Scientist: The binder covers an exposed strand of a gammaproteobacterial thioesterase, along with a neighbouring hydrophobic patch and a short glycine-rich loop. It is a 65-residue minibinder.

Target sequence: MVVHQGVAHPNMCDIMGHMTTRYYVAMFDDASYHFLFKAFGWAGDHAQTEGVGWADVKHVIDYADEVGAGDLLEISAQLEKIGGKSLTVSYSMFNISRNNLAATLQSTSVYFDLTARKAIPITDAMRDQASTYLAPASP

Starting binder: GYRVETFTWNGIQVPGMYPRDDEDDSEEDQKAAYDRAIEAVEELDDEDKEDFVEMLKEVREDLFG

Computed backbone of the complex, before any changes:
Amino acid sequence: MVVHQGVAHPNMCDIMGHMTTRYYVAMFDDASYHFLFKAFGWAGDHAQTEGVGWADVKHVIDYADEVGAGDLLEISAQLEKIGGKSLTVSYSMFNISRNNLAATLQSTSVYFDLTARKAIPITDAMRDQASTYLAPASP
Amino acid sequence: GYRVETFTWNGIQVPGMYPRDDEDDSEEDQKAAYDRAIEAVEELDDEDKEDFVEMLKEVREDLFG
Repeated sequence: MVVHQGVAHPNMCDIMGHMTTRYYVAMFDDASYHFLFKAFGWAGDHAQTEGVGWADVKHVIDYADEVGAGDLLEISAQLEKIGGKSLTVSYSMFNISRNNLAATLQSTSVYFDLTARKAIPITDAMRDQASTYLAPASP
Repeated sequence: GYRVETFTWNGIQVPGMYPRDDEDDSEEDQKAAYDRAIEAVEELDDEDKEDFVEMLKEVREDLFG
């Protein structure tokens, strides 16, 4: 599922013309907001209106290839697991301009009460809504 | 390419486990990564470390039972 499309602008790149790791991370972060909205209908304004959000706990990033200035990027997401309170999502950053994989992220986050500052259960309604995005178990 | 594994809470970060030959990232390896992250956080001199430890234990239980 496509959750972000971006460009490696020259101002995201170092003197050698390569996108720096902070912009890989920033684009993955953008992709995560789009994924959460598509899967659960959650947007950042719900933090203010509902007092709920998602807190990152673990990131695993594999940097597979360099990204050059002007390269076009596409991030797809796959929901790997829905726990009682946690969510595991894999993101793949594909470089359209070079036709290769630039990087991957596996993210573990928790559903979170922003006032009480505690992880809270993912509801049955949320679980049902997101179930269509869940990947088959790997062999 | 190279891999970066990070556990994070409230702006606090600790590195994860980096097994060299375990690309399957088995359930046993994932549990061990959480256990080592908890140990690393317990050694920090940070006011929020106990909340971070509690979160890591809760997520570990949620994921692996």

How do they fit together?

Colleague: All structures and binding outcomes here are computed, not measured. The binder's first strand pairs with the target's, making backbone hydrogen bonds to target Val57, His59, Ile61 and Tyr63. Its second helix reaches the loop at target Gly83 to Lys85. Both chains have an Asp62, so keep them apart. Substitutions are always in the binder, and each variant is compared with the template, the best design so far.

Scientist: What would you expect from Arg3→Asn + Glu58→Gln + Asp62→Asn?

Colleague: Expect much weaker binding. The variant has no reliable placement, so its contacts are unknown. In the template, binder Arg3 forms a salt bridge with target Asp62 and binder Glu58 with target Lys85, while binder Asp62 hydrogen-bonds to the loop. Neutralising all three plausibly undermines both strand and helix.

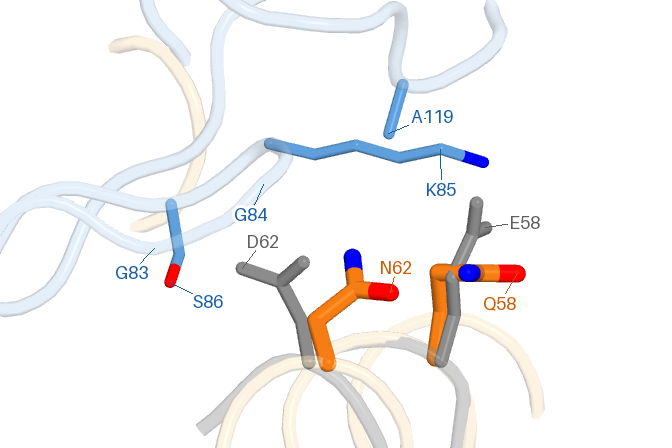
Asp62→Asn + Glu58→Gln laid onto the template's pose, with old side chains gray, new ones orange, and target Gly83 to Ser86 and Ala119 blue. Each close-up shows one of several predicted models, with close polar atoms joined by dashes; the discussion ignores those that don't recur across predictions.

Scientist: Up, down or flat: how does Asp62→Gln + Leu63→Arg affect binding?

Colleague: Far down, in the prediction, with no trustworthy pose. Binder Asp62 had hydrogen-bonded to the backbone of target Gly84, Lys85 and Ser86, an arrangement that suits a carboxylate. Glutamine lacks that charge, and arginine may be repelled by target Lys81, which the leucine lay against.

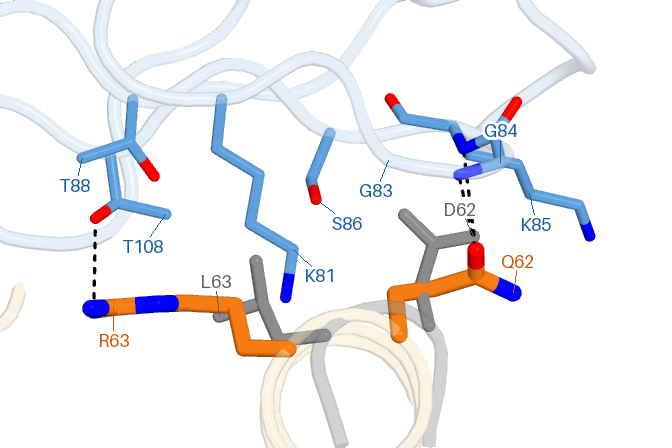
Asp62→Gln + Leu63→Arg beside target Lys81, Gly83 to Ser86, Thr88 and Thr108.

Scientist: Does binding survive Val4→Leu + Thr8→Met + Val59→Tyr intact?

Colleague: No, it is predicted to weaken greatly, and the docking becomes uncertain. Binder Val4 rested against target Tyr63, and binder Thr8 and Val59 both met target Val57. Every replacement is larger, so crowding is a reasonable guess.

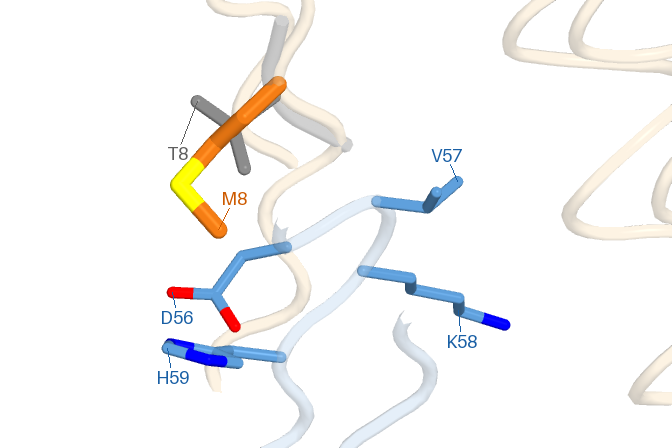
Thr8→Met beside target Asp56 to His59.

Scientist: Tell me whether Arg3→Glu + Phe7→Val affects binding.

Colleague: It seems to: predicted binding falls steeply, and no dependable pose emerges. Glutamate would face target Asp62 with a like charge where arginine made a salt bridge. Valine probably covers less of target Lys58 than the phenylalanine ring did.

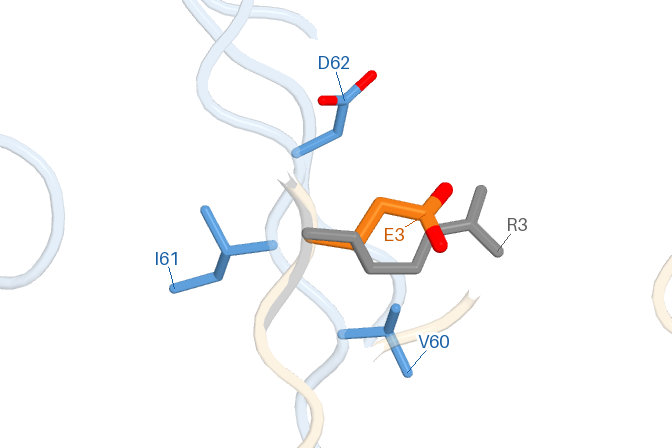
Arg3→Glu beside target Val60, Ile61 and Asp62.

Scientist: Characterise the effect of Asp51→Glu + Glu58→Leu.

Colleague: Favourable: predicted binding improves, and this becomes the template. Both sit in the second helix. Binder Asp51 had no lasting contact, whereas the longer glutamate reaches target Arg117 for a salt bridge. Binder Leu58 trades the salt bridge with target Lys85 for packing against that lysine and target Ala119; a lysine's hydrocarbon stem can suit a nonpolar neighbour. Binder Met55 loses touch with target Val110, and binder Asp62 stops packing against Lys85. Either substitution could account for the gain.

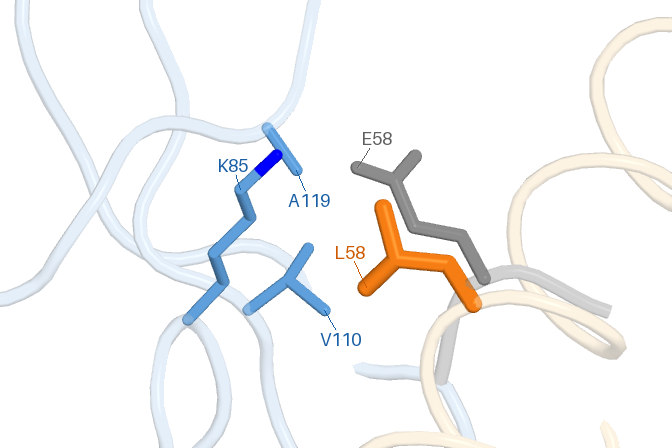
Glu58→Leu beside target Lys85, Val110 and Ala119.

Scientist: What would you expect from Thr8→Ser + Leu58→Glu?

Colleague: Likely weaker binding. Serine keeps the backbone bond to target Val57 but, lacking threonine's methyl, loses the packing against target Asp56 and Val57. Glutamate restores the bridge to target Lys85 at the expense of leucine's contacts. The packing that binder Met55 and Asp62 recover apparently doesn't compensate.

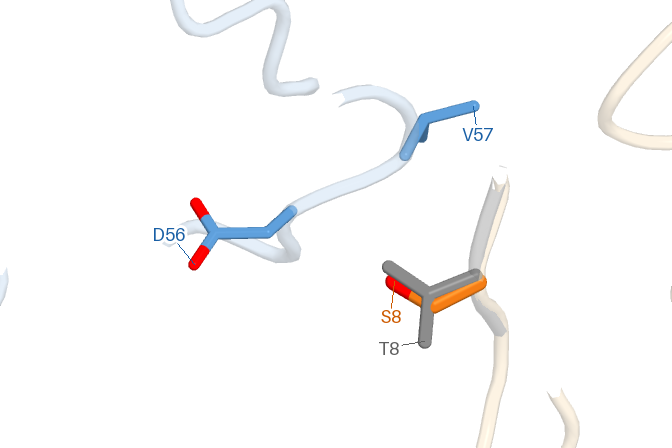
Thr8→Ser beside target Asp56 and Val57.

Scientist: Up, down or flat for Thr8→Asn + Glu51→Asp + Asp62→Glu?

Colleague: Sharply down, as modelled. The polar contacts largely hold: binder Glu62 still bonds to the loop, and binder Asp51 pairs with target Arg117, joined by binder Asp48. But position 8 loses its packing, binder Trp9 leaves target Val57 and Val110, and binder Leu58 leaves target Ala119. This suggests that charge pairing cannot replace a close fit.

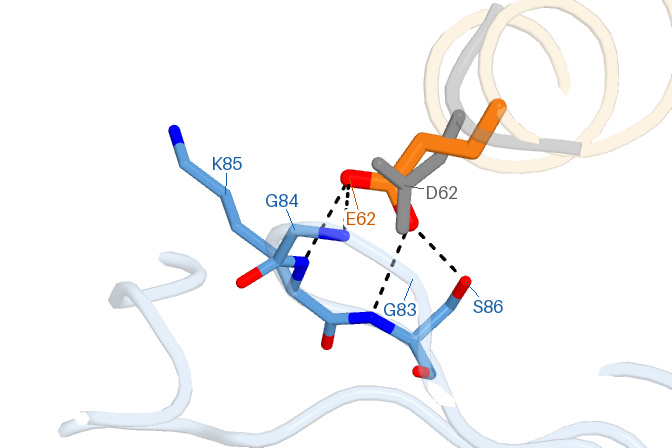
Asp62→Glu beside target Gly83 to Ser86.

Scientist: Does binding survive Asp62→Thr + Leu63→Gln intact?

Colleague: No, predicted binding is much weaker. Threonine keeps a hydrogen bond to target Ser86 but loses those to the loop backbone. Glutamine adds bonds to target Ser86 and Thr88 while giving up packing against target Lys81. Binder Met55 also replaces Trp9 at target Val110. The new bonds seem a poor exchange for the carboxylate's grip.

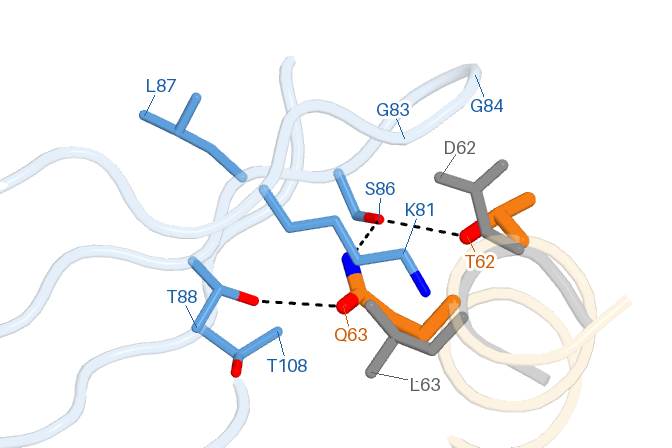
Asp62→Thr + Leu63→Gln with target residues including Lys81, Gly84, Ser86 and Thr88.

Scientist: Tell me whether Gly1→Leu + Trp9→Val + Asp62→Trp affects binding.

Colleague: It appears to: computed binding drops heavily, leaving the pose unresolved. Binder Gly1 only grazed the target, so the others are likelier causes. Binder Trp9 spanned target Ala55, Val57, Val110 and Phe112, a broad patch for valine to cover, and tryptophan at 62 puts a bulky ring where a small carboxylate fitted.

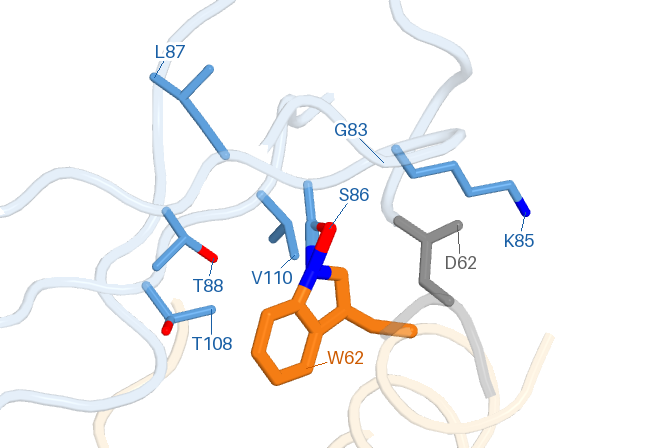
Asp62→Trp with target residues including Gly83, Lys85, Ser86 and Val110.

Scientist: How would you characterise Leu58→Glu + Val59→Ile + Asp62→Glu?

Colleague: Very unfavourable in the prediction. Isoleucine adds contact with target Val110, as does binder Met55, and binder Glu62 retains the loop bonds. Binder Glu58 bridges to target Lys85 but loses target Ala119. These contacts don't explain so large a drop, though the longer side chain at 62 may fit with strain.

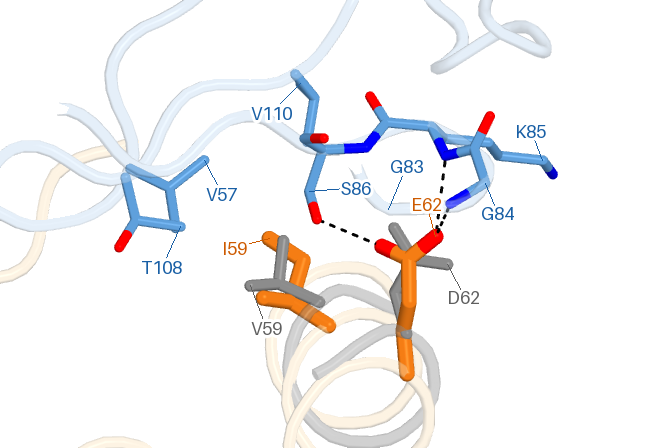
Asp62→Glu + Val59→Ile beside target Val57, Gly83 to Ser86, Thr108 and Val110.

Scientist: What would you expect from Trp9→Val + Tyr34→Glu + Glu51→Asp?

Colleague: Expect far weaker binding, with no convincing placement. The variant removes the tryptophan from the hydrophobic patch and the first-helix tyrosine from target Lys58, and shortens the acid that reached target Arg117. Lost aromatic packing is a plausible cause.

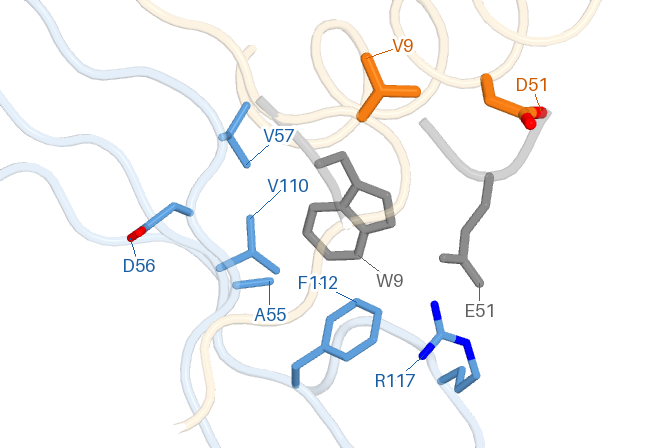
Trp9→Val + Glu51→Asp beside target Ala55 to Val57, Val110, Phe112 and Arg117.

Scientist: Up, down or flat for Glu27→Asp + Ala33→Ser + Glu47→Pro?

Colleague: Up, by prediction, and this becomes the template. None of these positions touches the target consistently, before or after, so contacts don't explain it. Positions 27 and 33 lie in the binder's first helix and 47 in a loop. Proline might stiffen that loop, but that is conjecture.

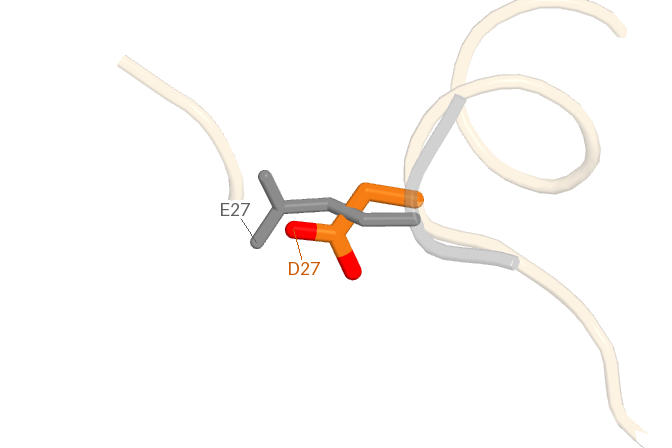
Glu27→Asp, with no target residue near enough to draw.

Scientist: Does binding survive Thr8→Ser + Arg20→Ile intact?

Colleague: No, it is predicted to weaken. Serine again loses the packing against target Asp56 and Val57. Binder Arg20, in a loop, had no regular partner, and isoleucine merely brushes target Asp62. Binder Met55 regains target Val110. The missing methyl may matter, but so may the missing arginine.

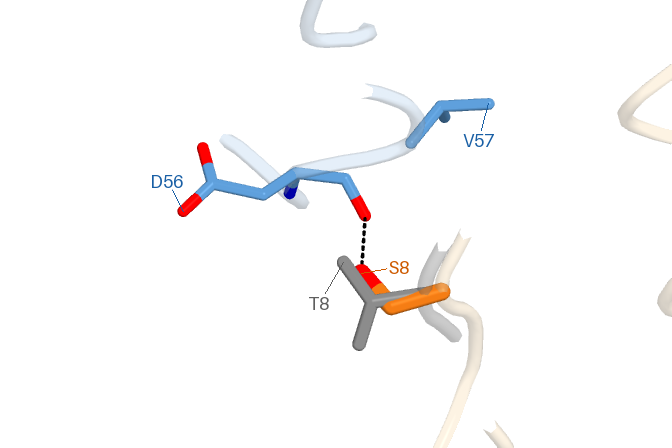
Thr8→Ser with target Asp56 and Val57.

Scientist: Tell me whether Arg20→Ile + Asp29→Gly + Leu44→Phe affects binding.

Colleague: It seems to: modelled binding weakens. Isoleucine now lies against target Asp62, an unpromising partner for a hydrocarbon, and binder Glu5 loses contact with target Val60. Binder positions 29 and 44 stay off the interface, although glycine could loosen the first helix.

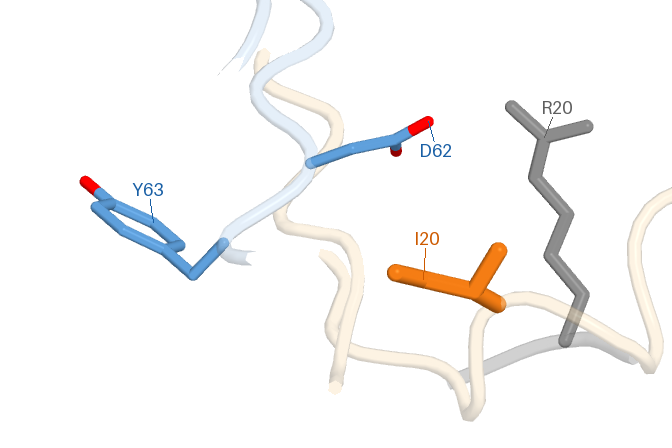
Arg20→Ile beside target Asp62 and Tyr63, with the old binder laid onto the new pose.

Scientist: Characterise the effect of Thr8→Ser + Arg20→Ile + Leu44→Phe.

Colleague: Unfavourable: predicted binding suffers. Serine keeps only the backbone bond, isoleucine meets target Asp62, and phenylalanine makes no lasting contact. A new hydrogen bond from binder Ser33 to target Lys58 doesn't rescue it. Arg20→Ile recurs in these three variants, making it a suspect, though none isolates it.

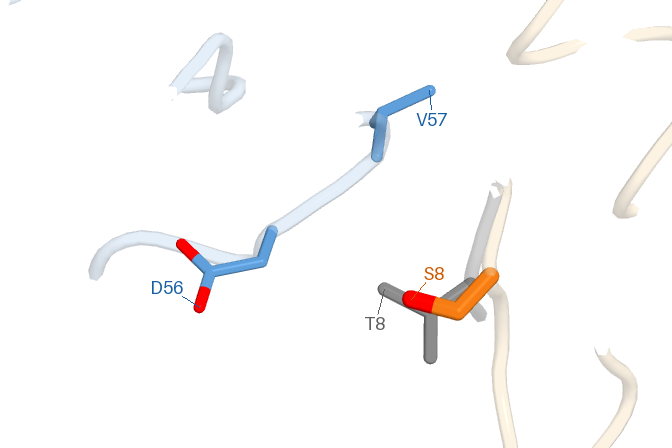
Thr8→Ser next to target Asp56 and Val57.

Scientist: What would you expect from Val4→Leu + Thr8→Phe + Leu58→Gln?

Colleague: Expect much weaker binding. The strand's backbone bonds persist, and phenylalanine lies along target Val57, Lys58 and His59, though it leaves target Asp56. Binder Leu4 loses target Tyr63, and binder Gln58 hardly reaches target Lys85 and Ala119. These losses may outweigh the added packing from the ring and from binder Met55 and Asp62.

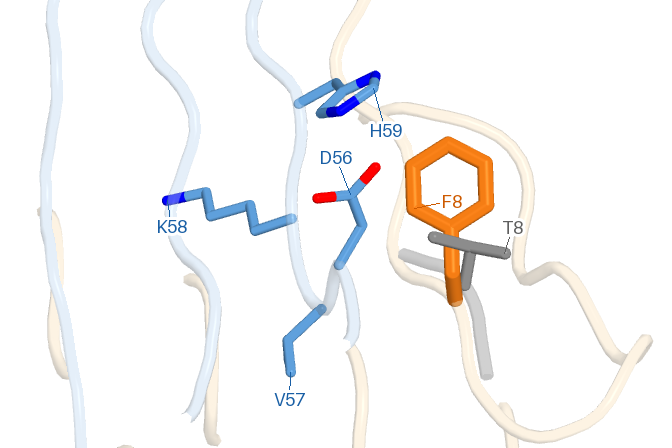
Thr8→Phe beside target Asp56 to His59.

Scientist: Up, down or flat for Phe7→Trp + Trp9→Val + Glu51→Trp?

Colleague: Far down, as computed. Binder Trp7 still rests on target Lys58, but binder Val9 touches only Val57 of the hydrophobic patch, and binder Thr8 stops packing against that valine. Binder Trp51 reaches target Phe112 and the backbone of target Arg117, forfeiting the salt bridge. Rings added elsewhere apparently don't make up for these losses.

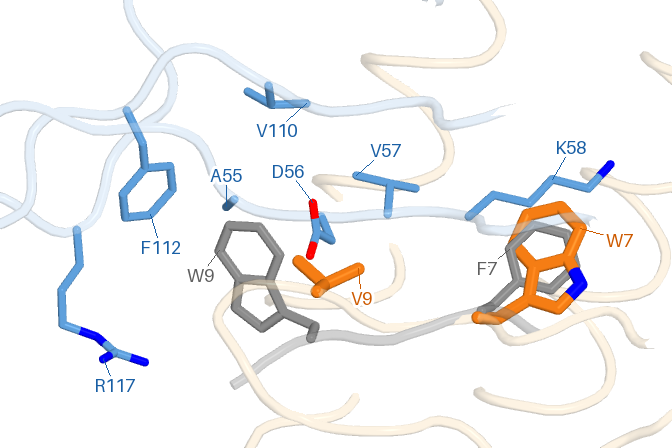
Trp9→Val + Phe7→Trp beside target Ala55 to Lys58, Val110, Phe112 and Arg117.

Scientist: Which design comes out best?

Colleague: The one carrying Glu27→Asp + Ala33→Ser + Glu47→Pro + Asp51→Glu + Glu58→Leu. It is predicted to bind far better than the starting design, and its interface is modelled with confidence.

Final binder: GYRVETFTWNGIQVPGMYPRDDEDDSDEDQKASYDRAIEAVEELDDPDKEEFVEMLKLVREDLFG

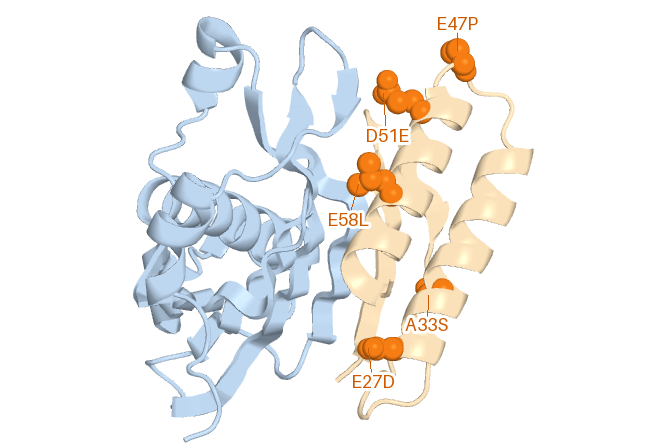
The final complex, with the target pale blue, the binder pale orange, and side chains that differ from the start as orange spheres.

Scientist: So what does this target want from a binder?

Colleague: The substitutions came in groups, so individual preferences are inferences. The predictions favour a paired strand with compact, branched side chains at binder Val4 and Thr8. They favour complementary charges along it, binder Arg3 facing target Asp62 and binder Glu5 facing target Lys58, with binder Phe7 and Tyr34 against that lysine. A large aromatic at binder position 9 covers target Ala55, Val57, Val110 and Phe112.

On the binder's second helix, they favour glutamate at 51 for target Arg117, leucine at 58 for target Lys85 and Ala119, leucine at 63 for target Lys81, and aspartate at 62 for the loop backbone. Every variant replacing that aspartate fares far worse, even with glutamate. Positions away from the interface can help too.

The predictions argue against shrinking binder Trp9, trimming or enlarging Thr8, removing Arg3's positive charge, putting isoleucine at 20, and trading close nonpolar packing for extra polar contacts.